Researcher: The target is the Ragulator complex protein LAMTOR2 homolog from Caenorhabditis elegans: MLKQKALVDVLGQVNTSGVDGSWLFNKEGLLLAYVGSEQKAVASNVSSALIASVWAALERRANDLKETILVLENGVIGCTLVARTMLLAVKADKSADLGMVRAKLHTLAAYLEQPILSISHDLG

The starting binder is a nanobody: EVQLVESGGGLVQPGRSLTLSCAASGFTISDNIMGWYRQAPGKQRELVAAIDPYQTYYADSVKGRFTISRDNAKNSIYLQMNSLRPEDTALYYCALSRNILAVMGGEGDLYWGQGTQVTVSS

A model of the two together, with the target as the first chain:
Amino acid sequence: MLKQKALVDVLGQVNTSGVDGSWLFNKEGLLLAYVGSEQKAVASNVSSALIASVWAALERRANDLKETILVLENGVIGCTLVARTMLLAVKADKSADLGMVRAKLHTLAAYLEQPILSISHDLG
Amino acid sequence: EVQLVESGGGLVQPGRSLTLSCAASGFTISDNIMGWYRQAPGKQRELVAAIDPYQTYYADSVKGRFTISRDNAKNSIYLQMNSLRPEDTALYYCALSRNILAVMGGEGDLYWGQGTQVTVSS
């Protein structure tokens, strides 16, 4: 099954080409894994709880919300739904290619879907 | 020189099984991510299965029927295909990278084989 070390390893693979942080968390903002600069995350006040709060607000206005891009003063956050229960987010520089950010999110979410579904089943 | 050589394709009847092999040379597979893609006529190439040191991934259309495996001593991966259907007819490719995003998404530094044809027909 997917272990904490494997999550950290795979989240680290997205942190290239202007991406400097990645999070996997539930819709309430409870963090499962994070890879990136803790100093930069604290300095920008970006957290899984903040991202989850924004997602919840957007979800109220959209049926079947799958992904969003949040534009910040010094960068962007891409966030996508994984297995209907979890959120995957990355933070990137303003210079980052948004197509690349979206592609990284979609690919990593696909990789994580089966392991996350297995975790949800085990809770049942 | 990096080479990936697929084998094991053929013509089979629906419900039967095949095993595809991919032998790698020019580097070792033990720390790399590998996958099987397939491309049916007129369709986009799609990921079928991937394997890395931690887990395996399968497309929904093949779960429960296909199994990917790795033999580090032979520097090879395999795809066991059971309960084959006409929809599985495609050219099957082996792919390799150090990056799971490259293998899963088909971008980045990928090494590809030449492909092996699987045809499922009555």

How does it sit on the target?

Modeller: It has no reliable predicted placement. Every structure and binding effect discussed here is inferred by computation, not measured. Residues are numbered sequentially along each chain, without an antibody scheme. Each round modifies the template, meaning the best design so far.

Researcher: The first round puts N99G/I100S/G105Q into CDR3, the third binding loop. What happens?

Modeller: Predicted binding stays equally poor. Trimming two side chains and adding a polar one leaves the placement uncertain, so the starting design remains the template.

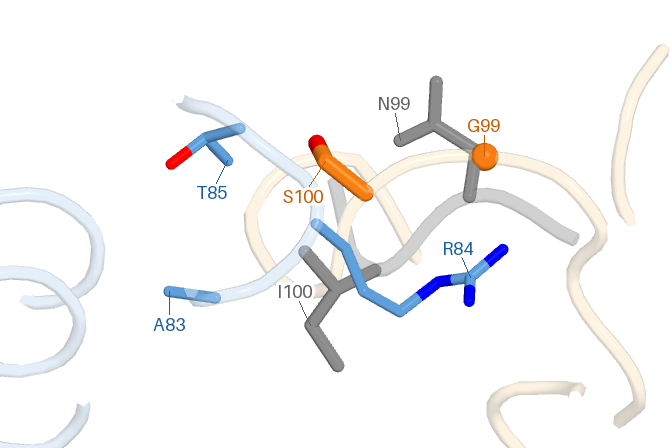
N99G and I100S near target Ala83, Arg84 and Thr85, with the old binder overlaid on the new pose, old side chains gray, new ones orange and target residues blue. Throughout, dashed lines are the polar contacts of just the one model drawn; only those that persist from model to model count as bonds in the text.

Researcher: What about D52W in CDR2?

Modeller: It is expected to leave affinity unchanged. A large aromatic ring in place of a small acid still gives no dependable interface, and it is dropped.

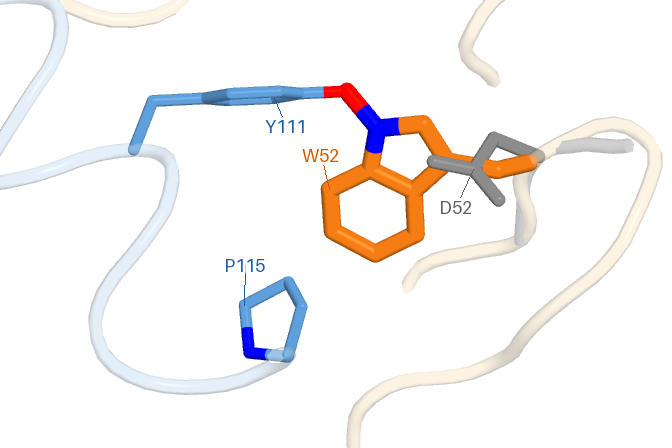
D52W near target Tyr111 and Pro115, with the old binder overlaid on the new pose.

Researcher: And I100L/L101N in CDR3?

Modeller: This is an equally poor predicted binder, so the template stays. One hydrophobic side chain changes shape and its neighbour becomes polar, but neither version docks convincingly.

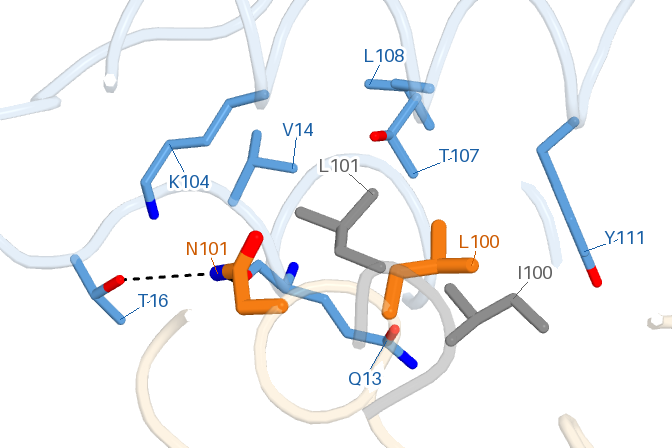
I100L/L101N with target residues including Gln13, Val14, Thr107, Leu108 and Tyr111.

Researcher: How does N99S/I100M fare?

Modeller: The modelled interaction is no stronger or weaker. A smaller polar residue and a flexible methionine yield no trustworthy contacts, and neither is kept.

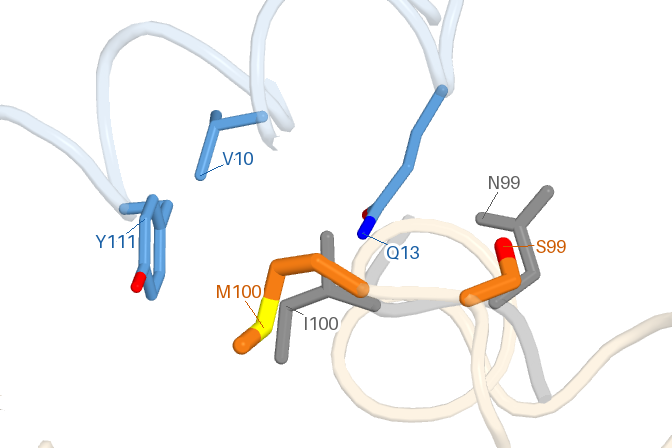
N99S/I100M with target Val10, Gln13 and Tyr111.

Researcher: Q55G/G105L changes CDR2 and CDR3 together. What follows?

Modeller: Predicted binding is just as poor, and the template is unchanged. With the placement unresolved, contacts cannot tell us what either substitution does.

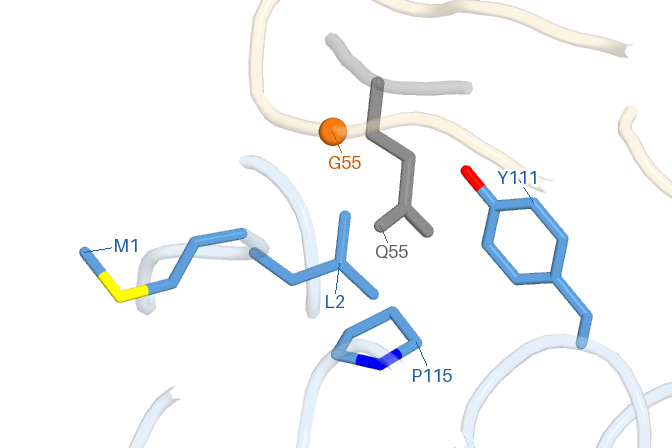
Q55G with target Met1, Leu2, Tyr111 and Pro115.

Researcher: What does A102D do in CDR3?

Modeller: It is expected to enhance affinity, and this variant becomes the template. The nanobody now takes a defined position against the target's helices, with its Leu101 against target Val14, Thr107 and Leu108. Asp102 itself has no consistent partner on the target, so its contacts don't explain the gain. Perhaps a residue that prefers water helps orient the loop's hydrophobic side chains toward the target.

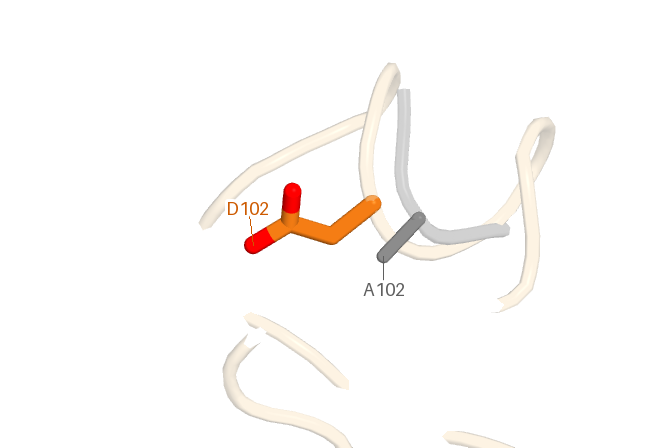
A102D, with no target residue near enough to be drawn.

Researcher: What comes of R98T/L101D/G105Q, all in CDR3?

Modeller: That variant is predicted to bind far more weakly and is discarded. In the template, Arg98 grazes target Gln13, Gly105 grazes target Thr107, and Leu101 occupies a largely hydrophobic patch. The variant loses its defined placement. The cost of burying a charge at 101 is a plausible cause, though the substitutions aren't separated.

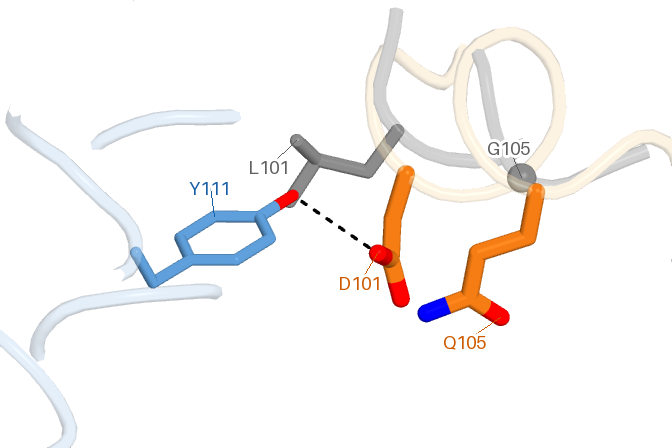
L101D and G105Q near target Tyr111, with the old binder overlaid on the new pose.

Researcher: And L101I/G105L?

Modeller: The modelled interaction gets much stronger, and both enter the template. Binder Ile101 retains the contacts with target Val14, Thr107 and Leu108 and adds Gln13. Where glycine only brushed Thr107, binder Leu105 lies against target Ala103, Lys104 and Thr107. Binder Met104 loses contact with target Ala110. Fuller nonpolar coverage of the helix probably outweighs that loss, but neither substitution can take sole credit. G105L brought no gain alongside Q55G, so its context appears to matter.

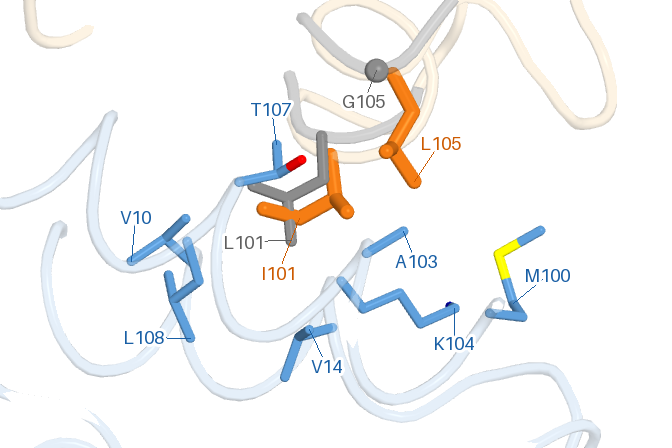
L101I/G105L with target residues including Val14, Ala103, Lys104, Thr107 and Leu108.

Researcher: What about Y54F/N99T, in CDR2 and CDR3?

Modeller: It is a better predicted binder and becomes the template. Binder Tyr54 touched target Ala6 and hydrogen-bonded to Asp9. Phe54, lacking the hydroxyl, rests against target Leu2 and Ala6. Binder Thr99 stays against target Gln13 but loses asparagine's hydrogen bond to that residue's backbone, while the backbone of binder Ile101 gains a bond to Gln13. The new packing and bond may compensate for the losses, though the contacts don't single out a cause.

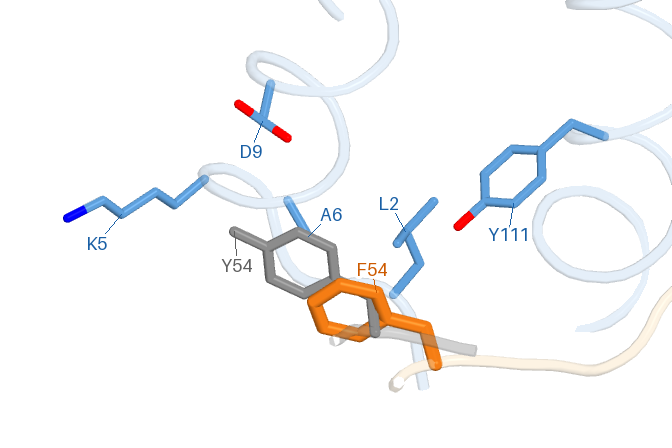
Y54F with target Leu2, Lys5, Ala6, Asp9 and Tyr111.

Researcher: How does L105Q compare?

Modeller: It is expected to reduce affinity, so Leu105 stays. Glutamine hydrogen-bonds to target Thr107 and the backbone of Ala103, but of leucine's packing against Ala103, Lys104 and Thr107, it keeps only Thr107. Polar groups must give up water to form such bonds, which may be why nonpolar coverage is worth more here.

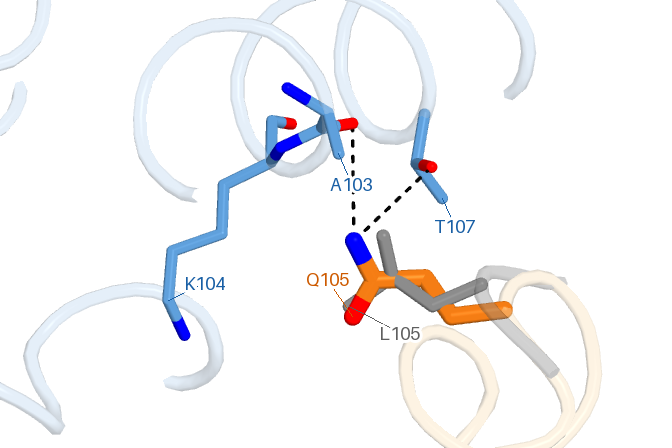
L105Q with target Ala103, Lys104 and Thr107.

Researcher: What is the effect of I100Y?

Modeller: The variant is expected to be a much weaker binder and is set aside. Binder Ile100 leans on target Tyr111, whereas with tyrosine the nanobody has no reliable placement. The larger ring may not fit the available space.

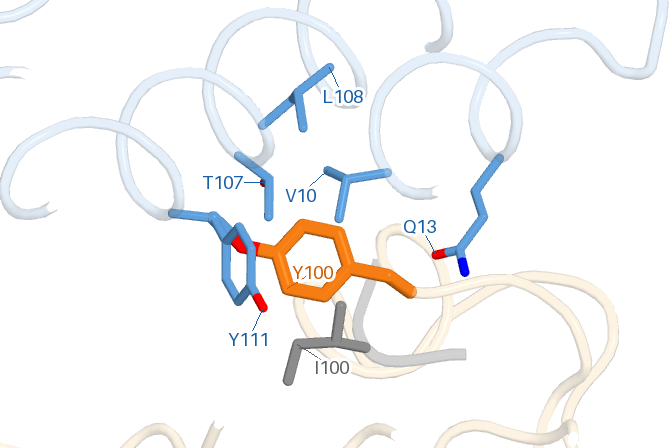
I100Y with target Val10, Gln13, Thr107, Leu108 and Tyr111.

Researcher: And M104I, further along CDR3?

Modeller: The modelled interaction gets far weaker, so the template keeps Met104. That methionine lies against target Ala110 and Tyr111, and with isoleucine the docking becomes uncertain. Both are hydrophobic, which suggests that shape matters: isoleucine branches near the backbone and lacks methionine's flexible reach.

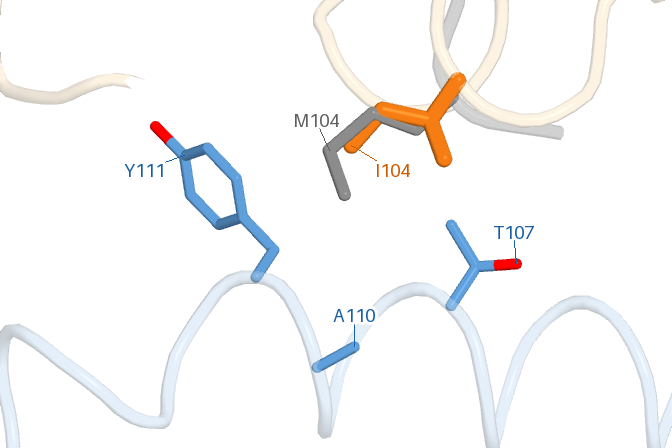
M104I with target Thr107, Ala110 and Tyr111.

Researcher: What happens with F54Y/R98D/T99N?

Modeller: It is predicted to bind more tightly, and all three are carried forward. Binder Tyr54 gives up target Leu2, packs against Ala6 and Asp9, and hydrogen-bonds to Lys5 and Asp9. Binder Asn99 regains its bond to the backbone of target Gln13, while Ile101 loses its backbone bond. Binder Asp98 just brushes Gln13, where Arg98 had no lasting contact.

Since positions 54 and 99 revert, this design differs from the template after L101I/G105L only by R98D. Aspartate is therefore favored in that background, although its faint contact doesn't explain why. An effect on charge balance or loop shape is possible.

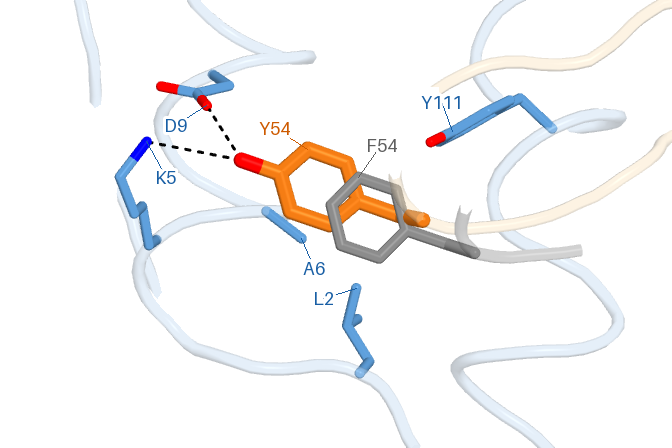
F54Y with target Leu2, Lys5, Ala6, Asp9 and Tyr111.

Researcher: What does I33A do in CDR1?

Modeller: This substitution is expected to enhance affinity and joins the template. Binder Ile33 only skimmed target Gln13, and Ala33 makes no persistent contact, so no new interaction accounts for the gain. The smaller side chain might give the neighbouring loops room to settle.

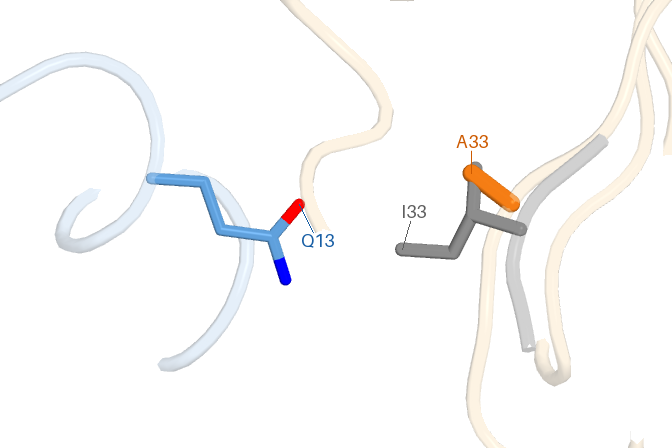
I33A with target Gln13.

Researcher: And M104Y/L105T in CDR3?

Modeller: That is a far poorer predicted binder, and the template stands. Binder Met104 touched target Thr107 and Tyr111, but Tyr104 reaches only Tyr111. Binder Thr105 keeps target Thr107 and loses leucine's contacts with Ala103 and Lys104. Elsewhere, binder Gln55, Tyr57 and Ile101 part from target Pro115, Ala110 and Val10, respectively. Binder Tyr54 gains target Leu2 and Val10, and binder Ile100 gains target Gln13. The interface seems to shift into a poorer fit, with neither substitution isolated as the cause.

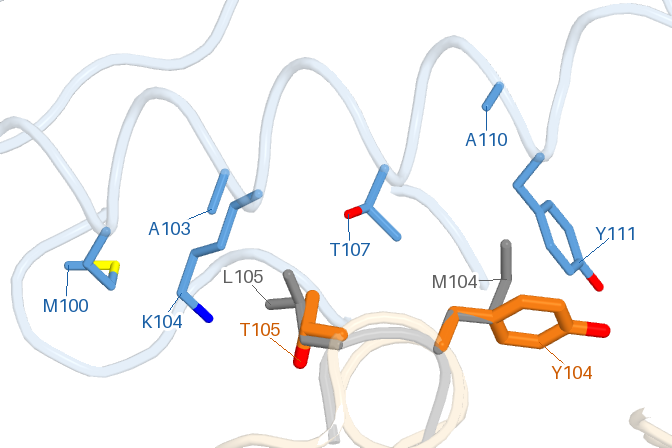
M104Y/L105T with target residues including Ala103, Lys104, Thr107, Ala110 and Tyr111.

Researcher: Which design is best overall?

Modeller: The one carrying I33A/R98D/L101I/A102D/G105L, which is expected to be a much stronger binder than the start: EVQLVESGGGLVQPGRSLTLSCAASGFTISDNAMGWYRQAPGKQRELVAAIDPYQTYYADSVKGRFTISRDNAKNSIYLQMNSLRPEDTALYYCALSDNIIDVMLGEGDLYWGQGTQVTVSS

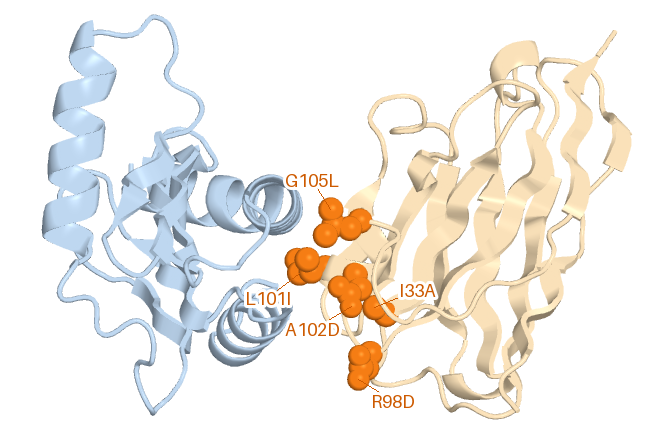
The whole final complex, with the target pale blue, the binder pale orange and side chains that differ from the start as orange spheres.

Researcher: What does this target want from a binder?

Modeller: The predictions favor a hydrophobic CDR3 surface fitted against the target's helices. In the confidently modelled final interface, binder Ile101 sits among target Val10, Gln13, Val14, Thr107 and Leu108. Binder Ile100 and the flexible Met104 meet target Tyr111, while binder Leu105 covers target Ala103, Lys104 and Thr107.

Polar side chains surround that core. Binder Asp52 and Gln55 hydrogen-bond to target Tyr111, the latter to its backbone, and binder Asn99 and the Ile100 backbone bond to target Gln13. Binder Tyr54 bonds to target Lys5 and Asp9, although Phe54 paired with Thr99 is also accommodated. At the edges, binder Tyr57 touches target Ala110 and binder Glu107 touches target Met100. The predictions also favor a small residue at binder position 33 and aspartates at 98 and 102, despite little direct contact.

They argue against tyrosine at binder position 100, isoleucine at 104 and glutamine at 105, even though that glutamine adds hydrogen bonds. Aspartate at 101, tyrosine at 104 and threonine at 105 also look best avoided, though that evidence comes only from combined substitutions.